User: The target is an acylphosphatase from Desulfovibrionaceae: MTKSFHCVVTGKVKGGNFQSWVMDTATNMGLTGWVRYLSDDKAEILLQGEMAQAMRFKRKMRDEAPLPEVQDIEHEIIEHDKSYDGFEMRG

The starting nanobody, numbered sequentially along its chain: QLQLVESGGGLVQAGGSMRLSCAASGTIDYYWMGWHRQAPGKQRELVAKIVISFPDYDDSVKGRFTISRDNTKNTVYLQMNSLKVEDTAVYYCAAEDIFEGSDPYWGQGTQVTVSS

The predicted pose of the binder on its target:
């Protein structure tokens, strides 16, 4: 079982470079997984790697993400057999 | 294969309430669960989804509909309040595995008819 840091970010996530920022930032922090849009105001991010780094990623996203305003970031840690070896933008 | 069975549909007066249930044949812990609807002559549209524990709603139903899940019963619910005639549709339960990213599993649907 692999631990995955699953989070949902609320804000104006479309219309900019949010997904590429997430991919670049996660990759630079040694995290794998993916990002996708859920709606115009929500995105879903799944991160694998060191959980301390995933928590740091969440804080960095709140402080530095290229969004007009981050309204909310909720997370939970889940376990599953699937592991990712890179980071993917799923659109 | 996950199988989904919807229930709870029927006839209801405008302004009324109705609760739909979706029973899954196995664990839904790692699934995006959602409700879609299809009115006659229209495309199937997303109404609500719950991503693990995080709900999200189409603007047309915000404040009126509530999605929830009970993983111990492998069941997802849609509470529909303040129903309007335009909510009339066949409502479908959908499930997507969050790790595999595959096509969703679908139920057979339950009819909701809102009369004025």
């Amino acid at each position: 079982m692999t631990k995955s840091f699953h989070c949902v970010v609320t804000g104006k996530v479309k219309g900019g470079n949010f997904q590429s920022w997430v991919m670049d930032t996660a990759t630079n922090m040694g995290l794998t997984g993916w990002v996708r849009y859920l709606s115009d105001d929500k995105a879903e991010i799944l991160l694998q790697g060191e959980m301390a780094q995933a928590m740091r990623f969440k804080r960095k996203m709140r402080d530095e993400a290229p969004l007009p305003e981050v309204q909310d970031i909720e997370h939970e840690i889940i376990e599953h057999d699937k592991s990712y070896d890179g980071f993917e933008m799923r659109g | 294969q996950l199988q989904l069975v919807e229930s709870g549909g029927g006839l209801v007066q405008a302004g009324g309430s109705m609760r739909l249930s979706c029973a899954a044949s196995g664990t839904i812990d790692y699934y995006w669960m959602g409700w879609h609807r299809q009115a006659p002559g229209k495309q199937r549209e997303l109404v609500a989804k719950i991503v693990i524990s995080f709900p999200d709603y189409d603007d047309s139903v915000k404040g009126r509909f509530t999605i929830s899940r009970d993983n111990t019963k492998n069941t997802v619910y849609l509470q529909m309040n303040s129903l309007k005639v335009e909510d009339t549709a066949v409502y479908y339960c959908a499930a997507e595995d969050i790790f595999e990213g595959s096509d969703p599993y679908w139920g057979q649907g339950t009819q909701v008819t809102v009369s004025s």

Every structure and outcome here reflects a prediction model's view of the interface, not a laboratory measurement.

What does W32->I/I98->V do to the binder?

Expert: It ranks worse, so the starting design remains the template. Binder W32, in CDR1, rests against target R36 and hydrogen-bonds to E44, a bond isoleucine's side chain cannot make. Binder I98 only grazes the target. The variant has no reliable placement, so neither swap can be singled out.

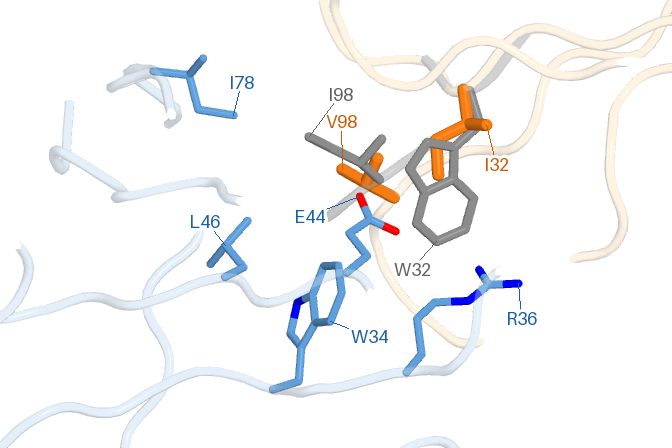
W32->I/I98->V overlaid on the earlier pose, with old side chains gray, new ones orange, and target residues including W34, R36 and E44 blue. The close-ups each come from a single predicted structure, whose polar contacts are dashed; the text goes by what most predictions agree on, which may be fewer bonds.

User: How about E100->D/G101->E?

Expert: Predicted affinity is about unchanged, and the template stays. In CDR3, D100 gives up a faint contact with target K82. The new E101 forms a salt bridge with target R90 but also sits near target E88, so attraction and repulsion may cancel.

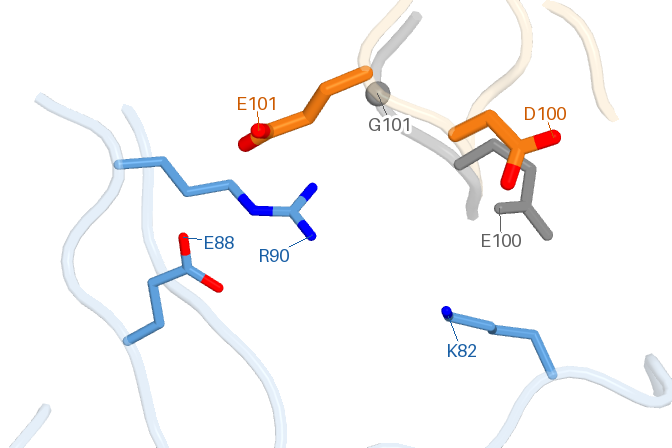
E100->D/G101->E beside target K82, E88 and R90.

User: And D56->Y/F99->L?

Expert: That is a predicted loss. Binder F99 nestles among target S4, L46, I78, H80, K82 and Y84, a pocket that the smaller leucine may fill poorly. Binder D56 also lies against target K42, and tyrosine removes that charge match. Without a dependable pose, either could be responsible.

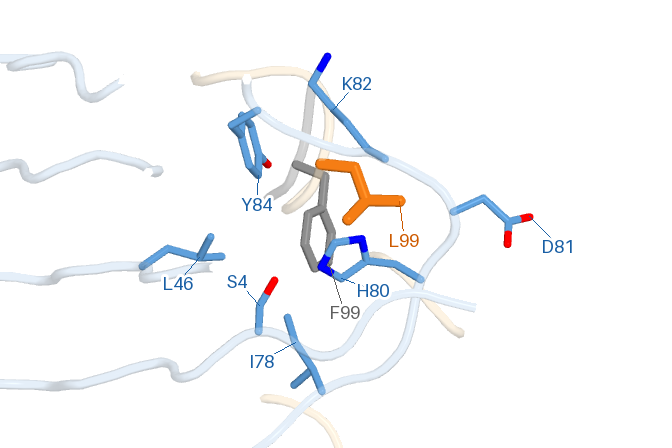
F99->L among target L46, I78, H80 and Y84.

User: What happens with Y30->T/G101->R?

Expert: The design ranks better and becomes the template. Binder T30 keeps tyrosine's contact with target H80. The new R101 forms a salt bridge with target E88 and lies against R90 despite their shared charge, while binder I98 settles onto target W34. The arginine's reach plausibly helps, though the swaps are not tested separately.

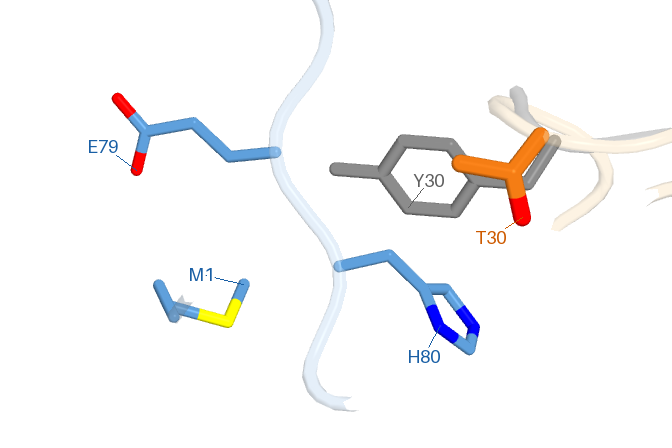
Y30->T near target E79 and H80.

User: What about I52->F/F54->Y?

Expert: Predicted affinity decreases. Both CDR2 residues lie on the target's strands, I52 against H6 and E76, and F54 across H6, V8 and E74 through E76. A ring at binder position 52 may crowd this patch, but the variant's placement is too uncertain to tell.

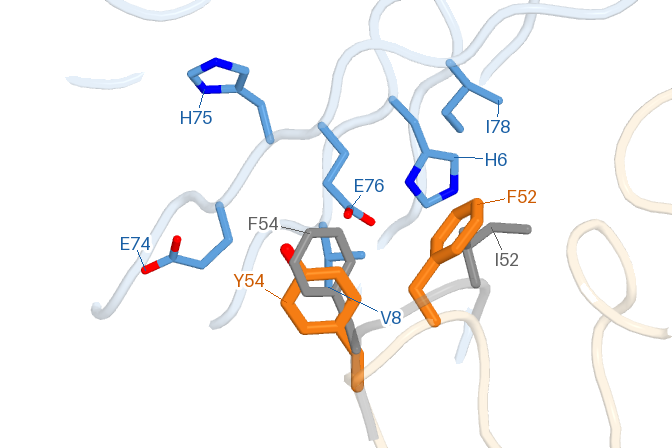
I52->F/F54->Y over target H6, V8, E74 and E76.

User: And V51->N/S53->D/F99->P?

Expert: It ranks far lower, with no trustworthy pose. Proline removes the ring that fills the pocket by target Y84 and constrains the binder's backbone. Aspartate puts a negative charge where binder S53 hydrogen-bonds to target E76, and asparagine replaces a hydrophobic contact with target L38. All could contribute.

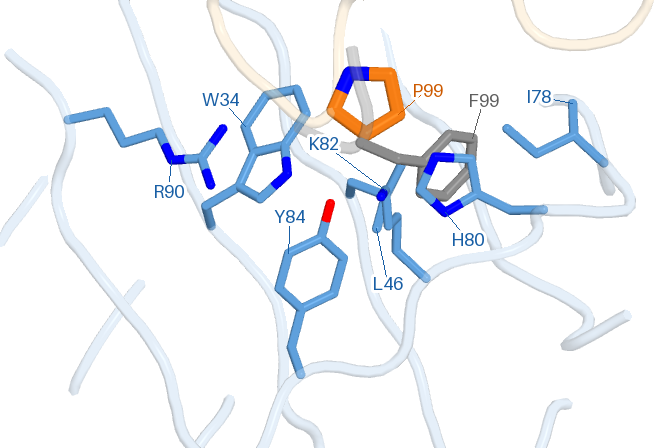
F99->P amid target L46, I78, H80 and Y84.

User: How does V51->Y/F54->S fare?

Expert: It ranks about level, so neither swap is kept. Binder Y51 reaches target V8, L38 and K42, while S54 trades broad ring packing for a hydrogen bond to target E74. Binder I52 gains packing, but K49 and S53 lose their hydrogen bonds to the target. These changes seem to balance.

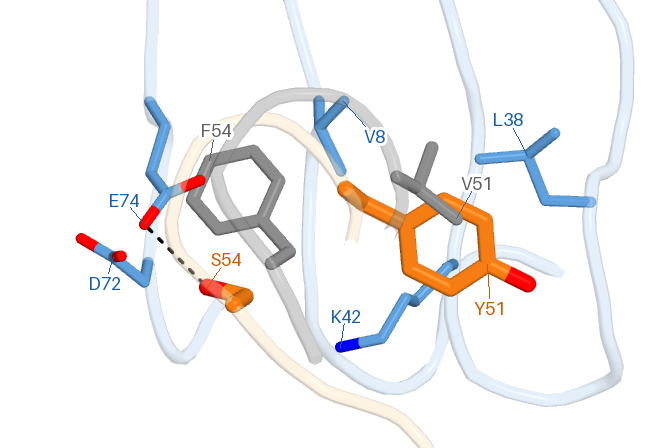
V51->Y/F54->S near target V8, L38, K42 and E74, with the old binder overlaid on the new pose.

User: What comes of D29->S/W32->N/I52->L?

Expert: A predicted gain, and this becomes the template. In the outgoing template, binder W32 only brushes target R36 and L38, whereas the compact N32 hydrogen-bonds to target E44. Binder L52 keeps the contacts with target H6 and E76 and adds I78. Either may outweigh the contacts lost by binder K49 and F54. Position 29 makes no lasting contact before or after.

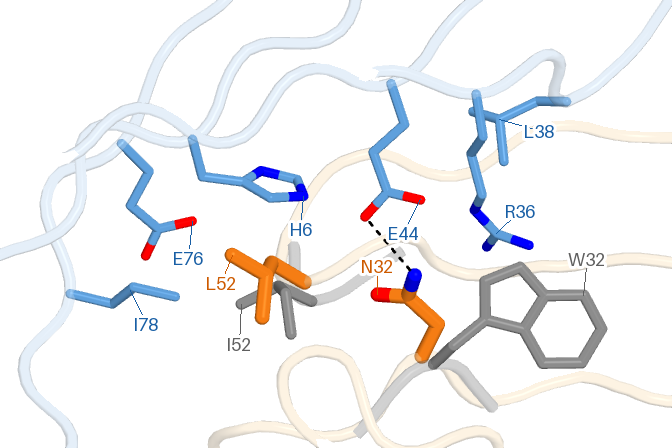
W32->N/I52->L with target H6, E44, E76 and I78.

User: And F54->Y/R101->E?

Expert: The ranking barely moves, and the template stands. Binder Y54 hydrogen-bonds to the backbone of target H75 but stops packing against E76. Binder E101 still touches target R90, yet faces E88 with a like charge instead of a salt bridge. The swaps may offset each other, or both may matter little.

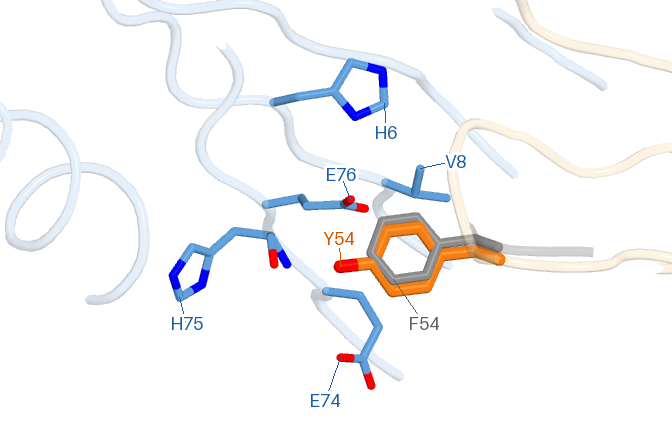
F54->Y beside target V8, E74, H75 and E76.

User: What about N32->K/I98->R?

Expert: Predicted affinity decreases sharply. In the template, N32 bonds to target E44 and I98 leans on target W34. Long, positive replacements may fit badly there, particularly near target R36, although no reliable pose supports that inference.

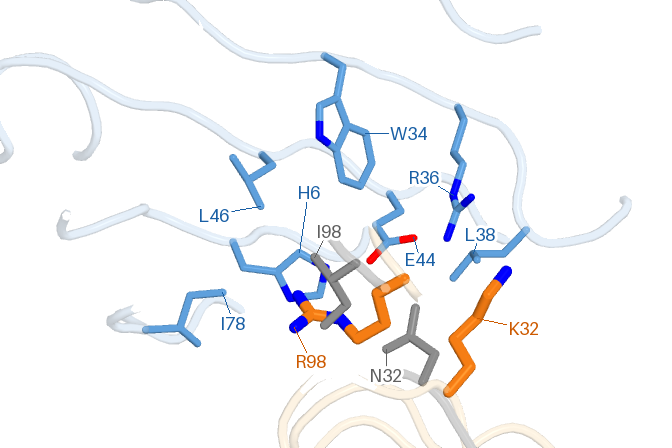
N32->K/I98->R near target W34, R36 and E44.

User: How does K49->N/L52->D/F54->Y do?

Expert: It ranks far worse and cannot be placed with confidence. Binder D52 is the likeliest cause, bringing negative charge to a spot where leucine meets target H6, E76 and I78. Tyrosine at 54 is tolerated in an earlier design, and replacing binder K49 should ease repulsion from target R36, though neither is cleared here.

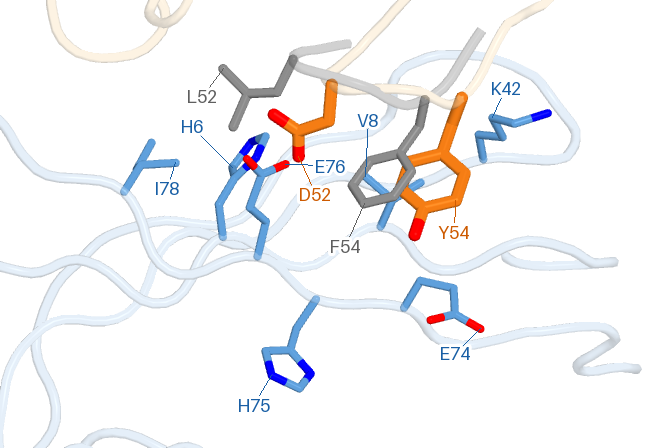
L52->D/F54->Y against target H6, V8, E76 and I78.

User: And N32->K/F99->W?

Expert: The result is a large predicted loss, with the pose unresolved. Tryptophan may be too bulky for the pocket lined by target L46, I78 and Y84. However, both designs with lysine in place of binder N32, the partner of target E44, fall steeply, so tryptophan cannot take the blame alone.

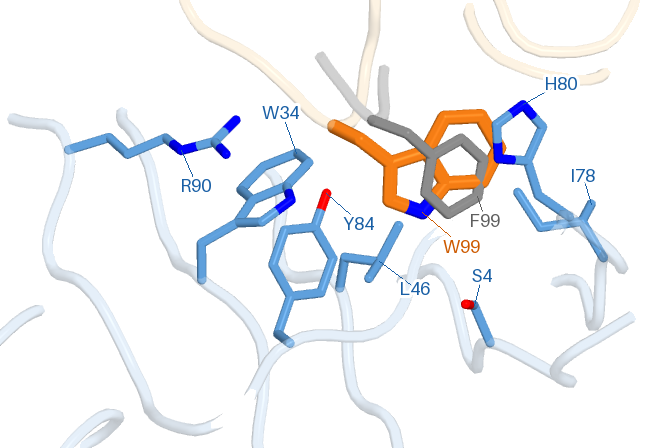
F99->W overlaid on the earlier pose, among target L46, I78, H80 and Y84.

User: What does L52->F/E100->D/R101->P give?

Expert: This design ranks much lower. Proline removes binder R101's salt bridge with target E88 and may distort CDR3, while F52 may crowd target H6 and E76. Binder E100 has little contact to lose. No convincing pose emerges to separate these possibilities.

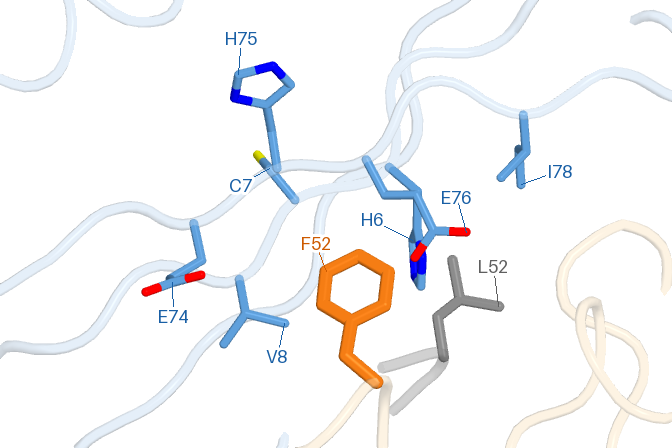
L52->F over target H6, E76 and I78.

User: How about T30->S/K49->E/L52->W?

Expert: Predicted affinity decreases greatly, and the placement is uncertain. Serine trims the side chain touching target H80, and glutamate reverses the charge near target R36. Tryptophan's bulk is the stronger suspect, since every design with an aromatic residue at binder position 52 ranks lower, though always alongside other swaps.

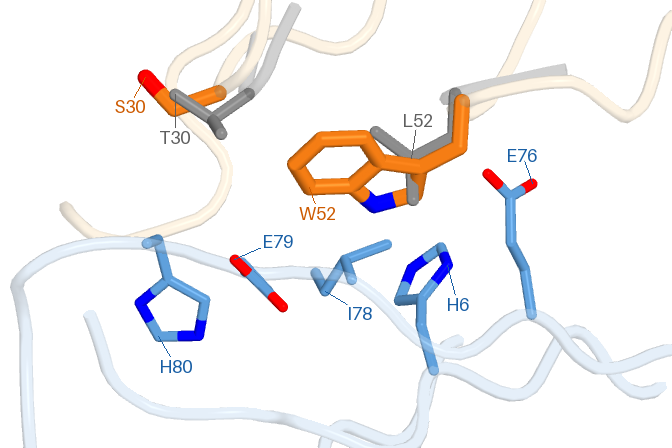
T30->S/L52->W near target H6, E76, I78 and H80.

User: And F54->Y/E100->D?

Expert: Predicted affinity increases, making this the template. Binder Y54 stays on target V8 and E74, reaches K42 and hydrogen-bonds to D72. Binder L52 leaves target I78 and gains C7, V8 and E74, while S53 loses its bond to target E76. Binder D100, like the glutamate, only skims target K82. That points toward the tyrosine and a resettled CDR2, although earlier designs containing Y54 show no gain.

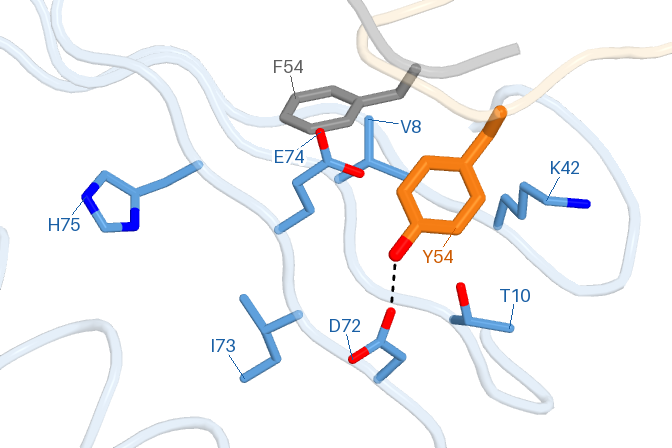
F54->Y with target V8, K42, D72 and E74.

User: What happens with D97->N/I98->L?

Expert: It ranks far worse. Binder N97 loses a slight contact with target H80, and L98 keeps target H6 but exchanges L46 for W34. Binder L52 also slips off target E74. These modest shifts do not explain so large a drop.

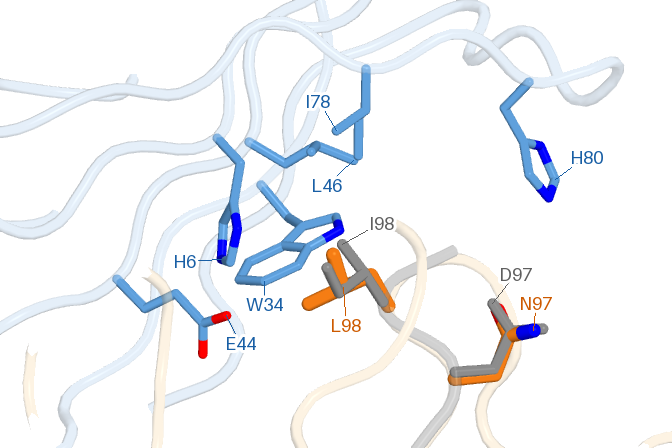
D97->N/I98->L beside target H6, W34, L46 and H80.

User: Which design is best overall?

Expert: The template carrying D29->S/Y30->T/W32->N/I52->L/F54->Y/E100->D/G101->R, which ranks far higher than the start and has a confidently predicted interface: QLQLVESGGGLVQAGGSMRLSCAASGTISTYNMGWHRQAPGKQRELVAKIVLSYPDYDDSVKGRFTISRDNTKNTVYLQMNSLKVEDTAVYYCAAEDIFDRSDPYWGQGTQVTVSS

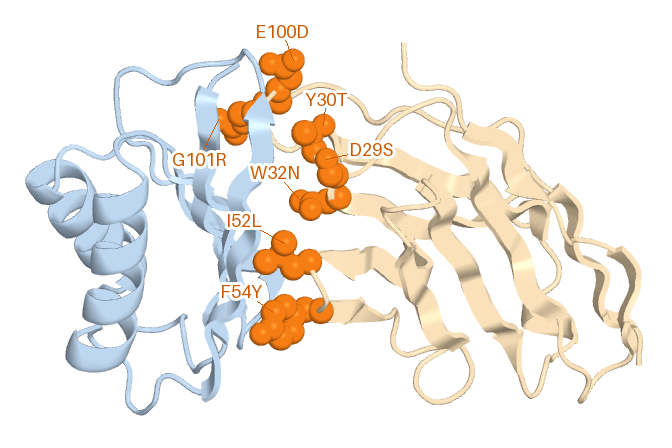
The whole final complex, with the target pale blue, the binder pale orange, and side chains that differ from the start as orange spheres.

User: What does this target want from a binder?

Expert: The predictions favor hydrophobic packing across its strands, edged by polar contacts. In CDR3, that means F99 in the pocket by target L46, I78 and Y84, with its backbone bonded to Y84, and I98 against target H6 and L46. In CDR2, they favor medium aliphatic residues, V51 and L52, around target V8, and Y54 reaching target D72, although Y51 paired with S54 is tolerated.

Around this core, binder T30 meets target H80, and the small, polar N32 and S53 hydrogen-bond to target E44 and E74. Binder D56, E96 and R101 form salt bridges with target K42, R36 and E88, respectively, though designs with E101 hold level.

The predictions disfavor designs with aromatic or acidic residues at binder position 52, lysine at 32, proline in CDR3, or replacements for I98 or F99. Because the swaps all come in combinations, each of these preferences remains an inference.